Researcher: The target is an S1 motif domain-containing protein from the Terrabacteria group, possibly a single domain of it: MKINDQIVCKITGIQSYGVFVTYEDYIGLIHISEVSDQFVSSIEEILCVGDEVETVVLEIDEENKRLKLSYKQAHPINPRIQKMVKIKIGFHSLSKALPHWIEKAKK

The starting minibinder is: PSAFERLRALRPRMLAYFRERGARIPGGMSVREFRIRADMTLEAAERDPRIAREALRDYRRMWREARAAN

The two are predicted to dock like this:
Amino acid sequence: MKINDQIVCKITGIQSYGVFVTYEDYIGLIHISEVSDQFVSSIEEILCVGDEVETVVLEIDEENKRLKLSYKQAHPINPRIQKMVKIKIGFHSLSKALPHWIEKAKK
Amino acid sequence: PSAFERLRALRPRMLAYFRERGARIPGGMSVREFRIRADMTLEAAERDPRIAREALRDYRRMWREARAAN
């Protein structure tokens, strides 16, 4: 695994500032700025704990087994997809909005 | 003290508590996973007071829940 590789990660936590994932024995964070170039009112409308998502590796900390990842670089925007994302963000039409990890952690 | 400073001070106390309890952390994560996530959270919280306040609230709840499950 090296910088700029595309890897599939499992989402384990969702926060307002980003998404925690796992890949092998690494723990990764997708910062909110790397989810979309557009404003996202709620990450839970797009991504759910337990989902597997394609990401691009931005940084690797092999000593601490940490990754910084980008969702948006693995999901390039074409005009149709960008339009659909803006509609979903504005209207919350089709996504489950429950933050499973946050619910467990908040208890 | 600021929310960030409170969060930073809380982290080692929670780590010590969870190590004593053998990694019975809410959500089932290991002590190692908690430590790594906490470090990444502190890095984000240092730059944004909203993240610091939110994370402090979440971590306090997590610790209270862990103690209640004893």

Modeller: Every structure here is a prediction, and every verdict on binding is computed from those structures rather than measured.

Researcher: The first step is I36->T + R37->E + R61->Q. On the binder's second helix, I36 rests against target I27 and R66, and R37 against target F20. R61 has no lasting contact. Does the modelled complex tighten or loosen?

Modeller: It loosens greatly, with no reliable placement of the binder. A more polar residue at 36 and a reversed charge at 37 may both suit this largely hydrophobic patch poorly.

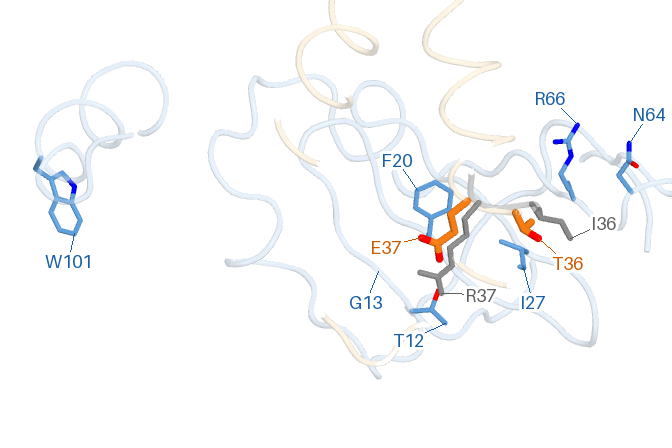
Binder R37->E and I36->T near target F20, I27 and R66, with old side chains gray, new ones orange and target residues blue. In every panel, a dashed line is a polar contact in that particular model; some don't hold up in repeat predictions, and the text doesn't count them.

Researcher: Back on the starting design, take E43->K + A44->T. E43 forms a salt bridge with target R66, and A44 touches target Y17. Is the predicted binder stronger or weaker?

Modeller: Weaker. T44 still touches Y17, but K43 puts a positive charge beside R66, probably turning attraction into repulsion.

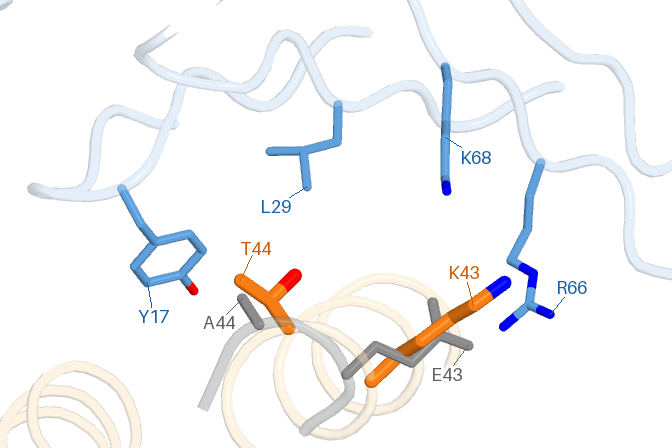
Binder A44->T and E43->K near target Y17, L29 and R66.

Researcher: R37->E + E43->D alters the residues facing target F20 and R66. Predicted gain, loss or no change?

Modeller: A large loss, and the binding arrangement becomes uncertain. Reversing the charge at 37 is again a suspect, though the shorter aspartate might also struggle to reach R66.

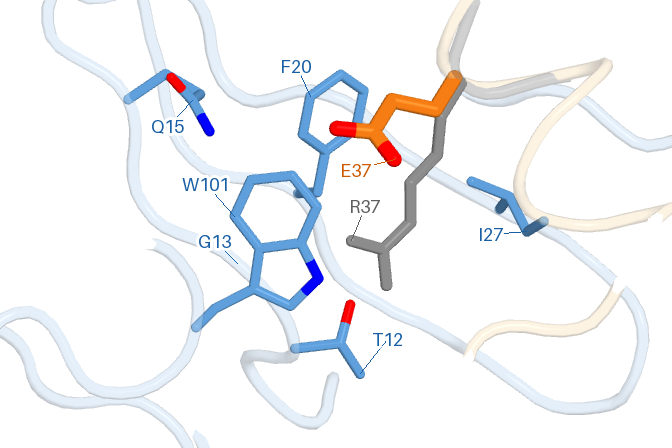
Binder R37->E near target T12 and F20, with the variant superimposed on the earlier pose.

Researcher: Consider R37->M + T41->F + E65->D. R37 lies against target F20, T41 touches and hydrogen-bonds to target Y17, and E65 grazes target A105. Does the modelled binder hold on as well?

Modeller: No, far less well, and no dependable pose emerges. Methionine lacks arginine's polar tip, and phenylalanine could crowd Y17, but their effects cannot be separated.

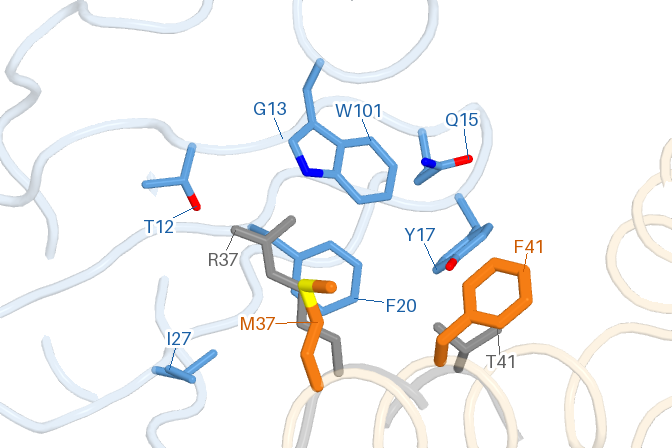
Binder R37->M and T41->F near target Y17 and F20, overlaid on the earlier pose.

Researcher: In R32->Y + R37->K + E65->N, R32 starts out hydrogen-bonded to the backbone of target D25, while 37 and 65 face target F20 and A105. Is the computed complex tighter or looser?

Modeller: Looser, again without a trustworthy placement. Lysine keeps the charge at 37, so arginine's shape may matter, or replacing R32 may be the problem.

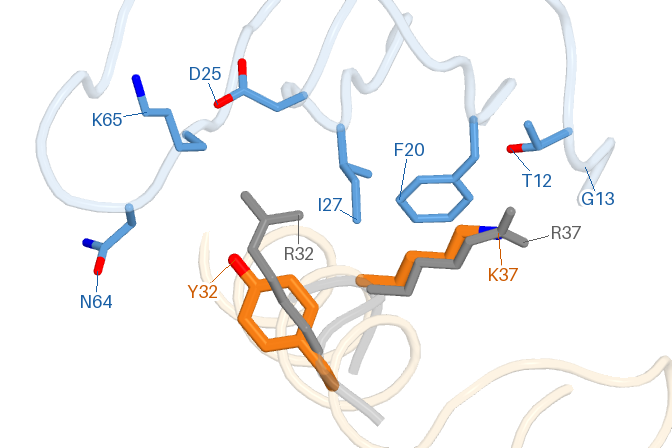
Binder R37->K and R32->Y near target F20, D25 and I27.

Researcher: What about I36->V + A44->L, where I36 meets target I27 and R66, and A44 meets target Y17? Would you expect stronger or weaker binding?

Modeller: Stronger in the prediction, making this the best design so far. V36 keeps the same partners, while L44 lies against target L29 and H31. Leucine probably covers surface beyond alanine's reach, although neither substitution appears alone.

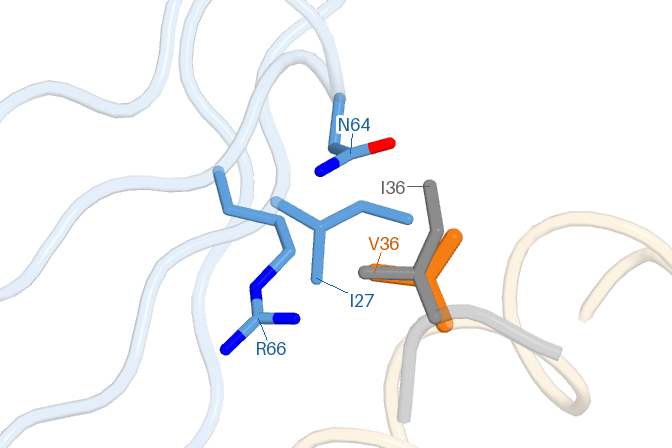
Binder I36->V near target I27, N64 and R66.

Researcher: On that design comes R32->F + V36->E + L44->V. These residues contact, respectively, the target's D25 backbone, I27 and R66, and L29 and H31. Is a gain or loss predicted?

Modeller: A large loss. F32 loses its contact and V44 keeps only H31. Binder E36 and D39 form salt bridges with target R66, while E43 switches to target K68. The new charge pairs apparently cannot make up for the lost packing and hydrogen bonding.

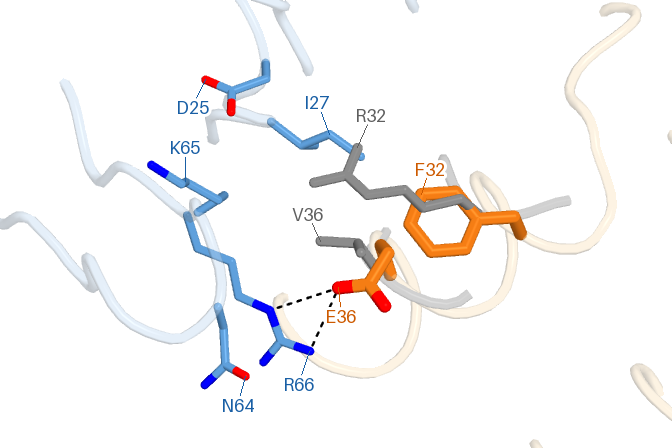
Binder V36->E and R32->F near target D25, I27 and R66.

Researcher: Next is A16->R + E54->D + D58->H. A16, on the first helix, has no regular partner. On the third, E54 hydrogen-bonds to target S16, and D58 brushes target Q15 and Y17. Is the predicted hold as good?

Modeller: Yes, and even better, so this becomes the best design so far. D54 retains the S16 bond, and R16 has no lasting contact. H58 both rests against Q15 and hydrogen-bonds to it, a plausible source of the gain, though its effect is not isolated.

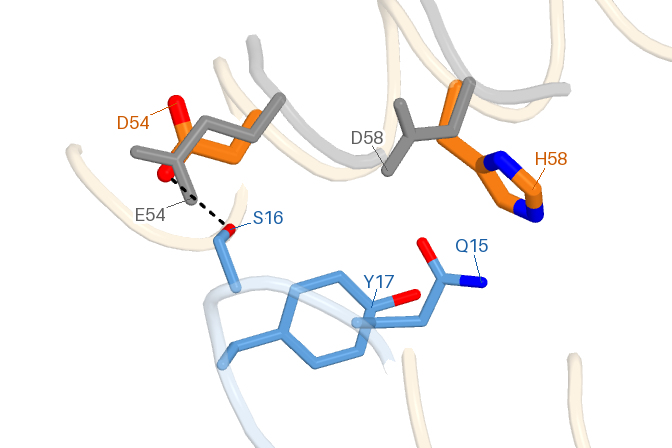
Binder D58->H and E54->D near target Q15, S16 and Y17.

Researcher: Take R32->L + M40->I + Y59->F. R32 bonds to target D25, M40 sits against target F20, G28, L29 and R66, and Y59 skims target Y17. Does the modelled complex tighten or loosen?

Modeller: It loosens. L32 and F59 lose their contacts, and I40 misses G28. Binder L44 trades target H31 for Y17, which binder A55 leaves. Branched isoleucine may fit less well than flexible methionine, and leucine cannot supply arginine's hydrogen bond.

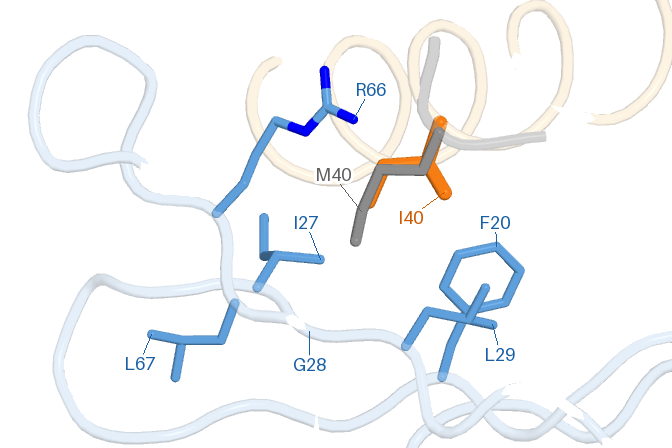
Binder M40->I near target F20, G28, L29 and R66.

Researcher: E20->D + R21->D + R60->E changes residues on the first and third helices with no persistent target contact. Stronger or weaker, as predicted?

Modeller: Stronger, and it is carried forward as the best design so far. The new residues make no lasting contact either. The binder becomes more negative, but the contacts do not explain the improvement.

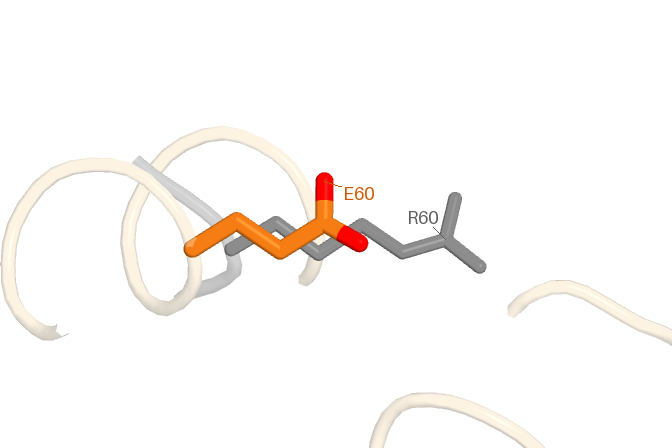
Binder R60->E, with no target residue close enough to draw.

Researcher: In P12->A + R35->E + D39->E, only D39 touches the target, and only lightly, at R66. Computed gain, loss or no change?

Modeller: Essentially no change, so the best design so far stays. None of the replacements engages the target consistently. These positions seem tolerant, and extra negative charge does not automatically help.

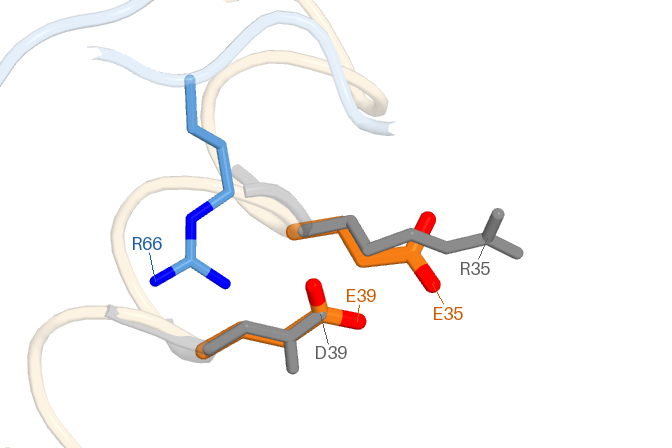
Binder D39->E and R35->E with target R66.

Researcher: Now V36->A + L44->R + A55->Q. V36 touches target I27 and R66, L44 target L29 and H31, and A55 target Y17. Does the variant hold on as well in the model?

Modeller: No, much less well. A36 loses R66, and R44 exchanges L29 for Y17. Q55 hydrogen-bonds to target Q15, but binder H58 loses that partner. Thinner hydrophobic packing probably contributes, despite a regained bond from binder T41 to Y17.

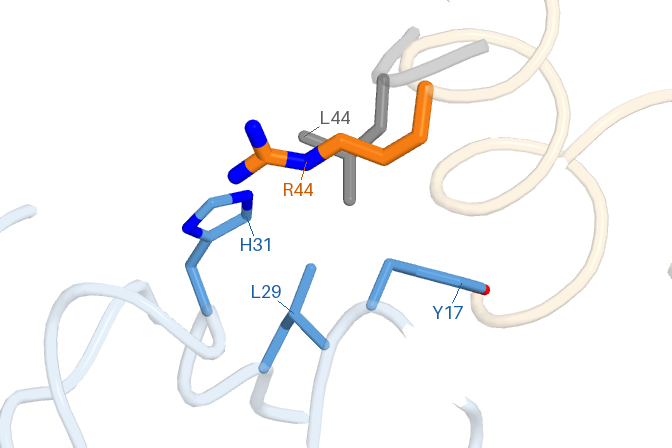
Binder L44->R near target Y17, L29 and H31.

Researcher: Consider R37->E + D54->K + A55->S. Here R37 lies against target F20 and hydrogen-bonds to target T12, including its backbone. D54 bonds to target S16, and A55 touches target Y17. Is the predicted complex tighter or looser?

Modeller: Much looser. S55 keeps Y17, and E37 keeps F20 and a bond to T12, but loses the backbone bond. K54 only grazes S16. Unlike arginine, glutamate cannot donate to a backbone carbonyl, and the weakened hydrogen bonding at both sites may explain the drop.

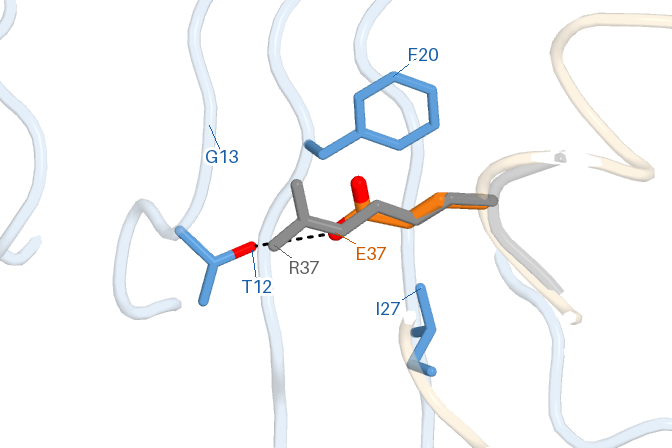
Binder R37->E near target T12, G13 and F20.

Researcher: V36->K + E43->S + L44->W replaces the residue against target I27 and R66, the salt bridge to R66, and the residue against target L29 and H31. Is the modelled binder stronger or weaker?

Modeller: Far weaker, and its pose shifts. W44 spreads across target L29, E59, D61 and R66 to K68, bonding to L67's backbone. But K36 scarcely reaches I27, S43 touches R66 without a salt bridge, and binder R32, E33 and I51 lose their contacts. Tryptophan's bulk may pull the binder out of register.

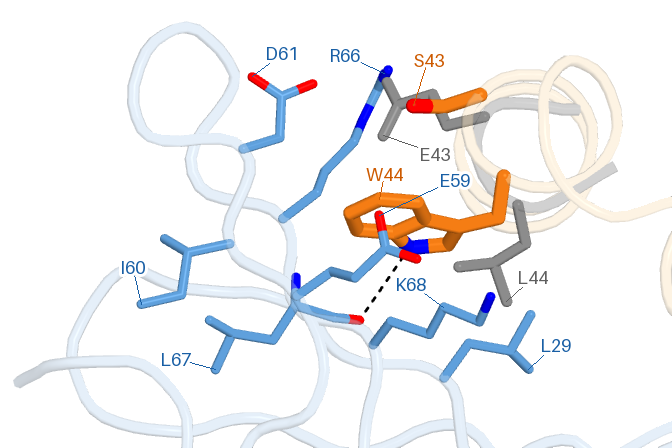
Binder L44->W and E43->S near target L29, R66 and L67, with the old binder superimposed on the new pose.

Researcher: With T41->V + I51->V + D54->E, T41 and I51 start against target Y17, and D54 bonded to target S16. Is a gain or loss expected?

Modeller: A loss is predicted. All keep those partners, and V41 adds target F20. Binder H58 gains a bond to Y17, while M40 trades target G28 for I27. These contacts offer no clear explanation.

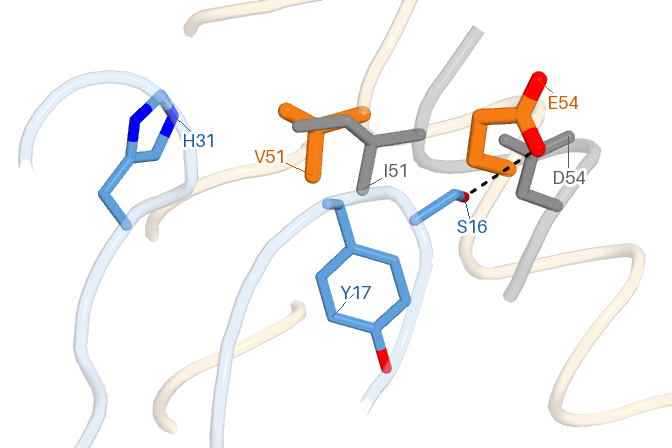
Binder D54->E and I51->V near target S16, Y17 and H31.

Researcher: Take E33->P + M40->N + D54->F. E33 touches target I27, M40 covers target F20, G28, L29 and R66, and D54 bonds to target S16. Does the predicted hold survive?

Modeller: No, it is far poorer, with no reliable docking arrangement. Proline may disturb the helix, asparagine is short and polar for the central patch, and phenylalanine cannot replace the S16 bond. Any could contribute.

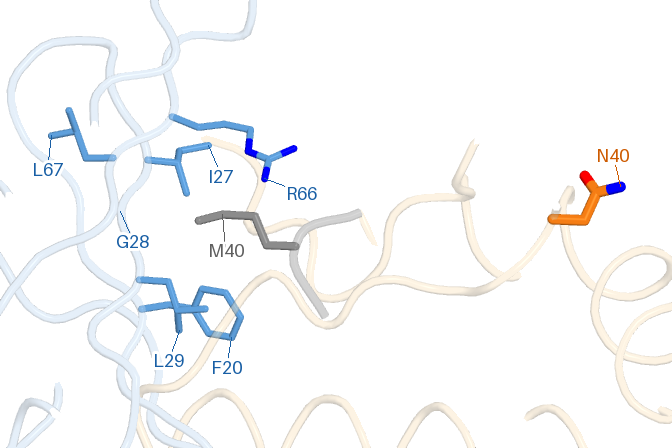
Binder M40->N near target F20, G28 and L29, overlaid on the earlier pose.

Researcher: Which design is best overall?

Modeller: The one combining I36->V + A44->L, A16->R + E54->D + D58->H, and E20->D + R21->D + R60->E. It is predicted to bind far better than the start, with a confidently modelled interface: PSAFERLRALRPRMLRYFRDDGARIPGGMSVREFRVRADMTLELAERDPRIARDALRHYERMWREARAAN

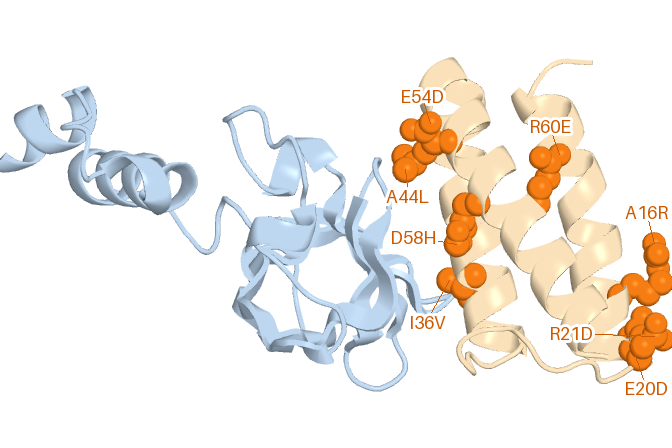
The final complex, with the target pale blue, the binder pale orange and side chains that differ from the start as orange spheres.

Researcher: What does this target want from a binder?

Modeller: The predictions favor a helix with hydrophobic residues against the target's strands: valine at 36 against I27 and R66, methionine at 40 over F20, G28 and L29, and leucine at 44 against L29 and H31. Around them, they favor binder arginines at 32 and 37 bonding to target D25 and T12, and glutamate at 43 pairing with target R66. At the target's Q15 to Y17 stretch, binder T41, I51 and A55 surround Y17, while D54 and H58 hydrogen-bond to S16 and Q15.

The predictions disfavor charged or polar residues at 36, 40 and 44, tryptophan at 44, positive charge at 43, and replacing either arginine. Because the substitutions come in groups, each preference is an inference.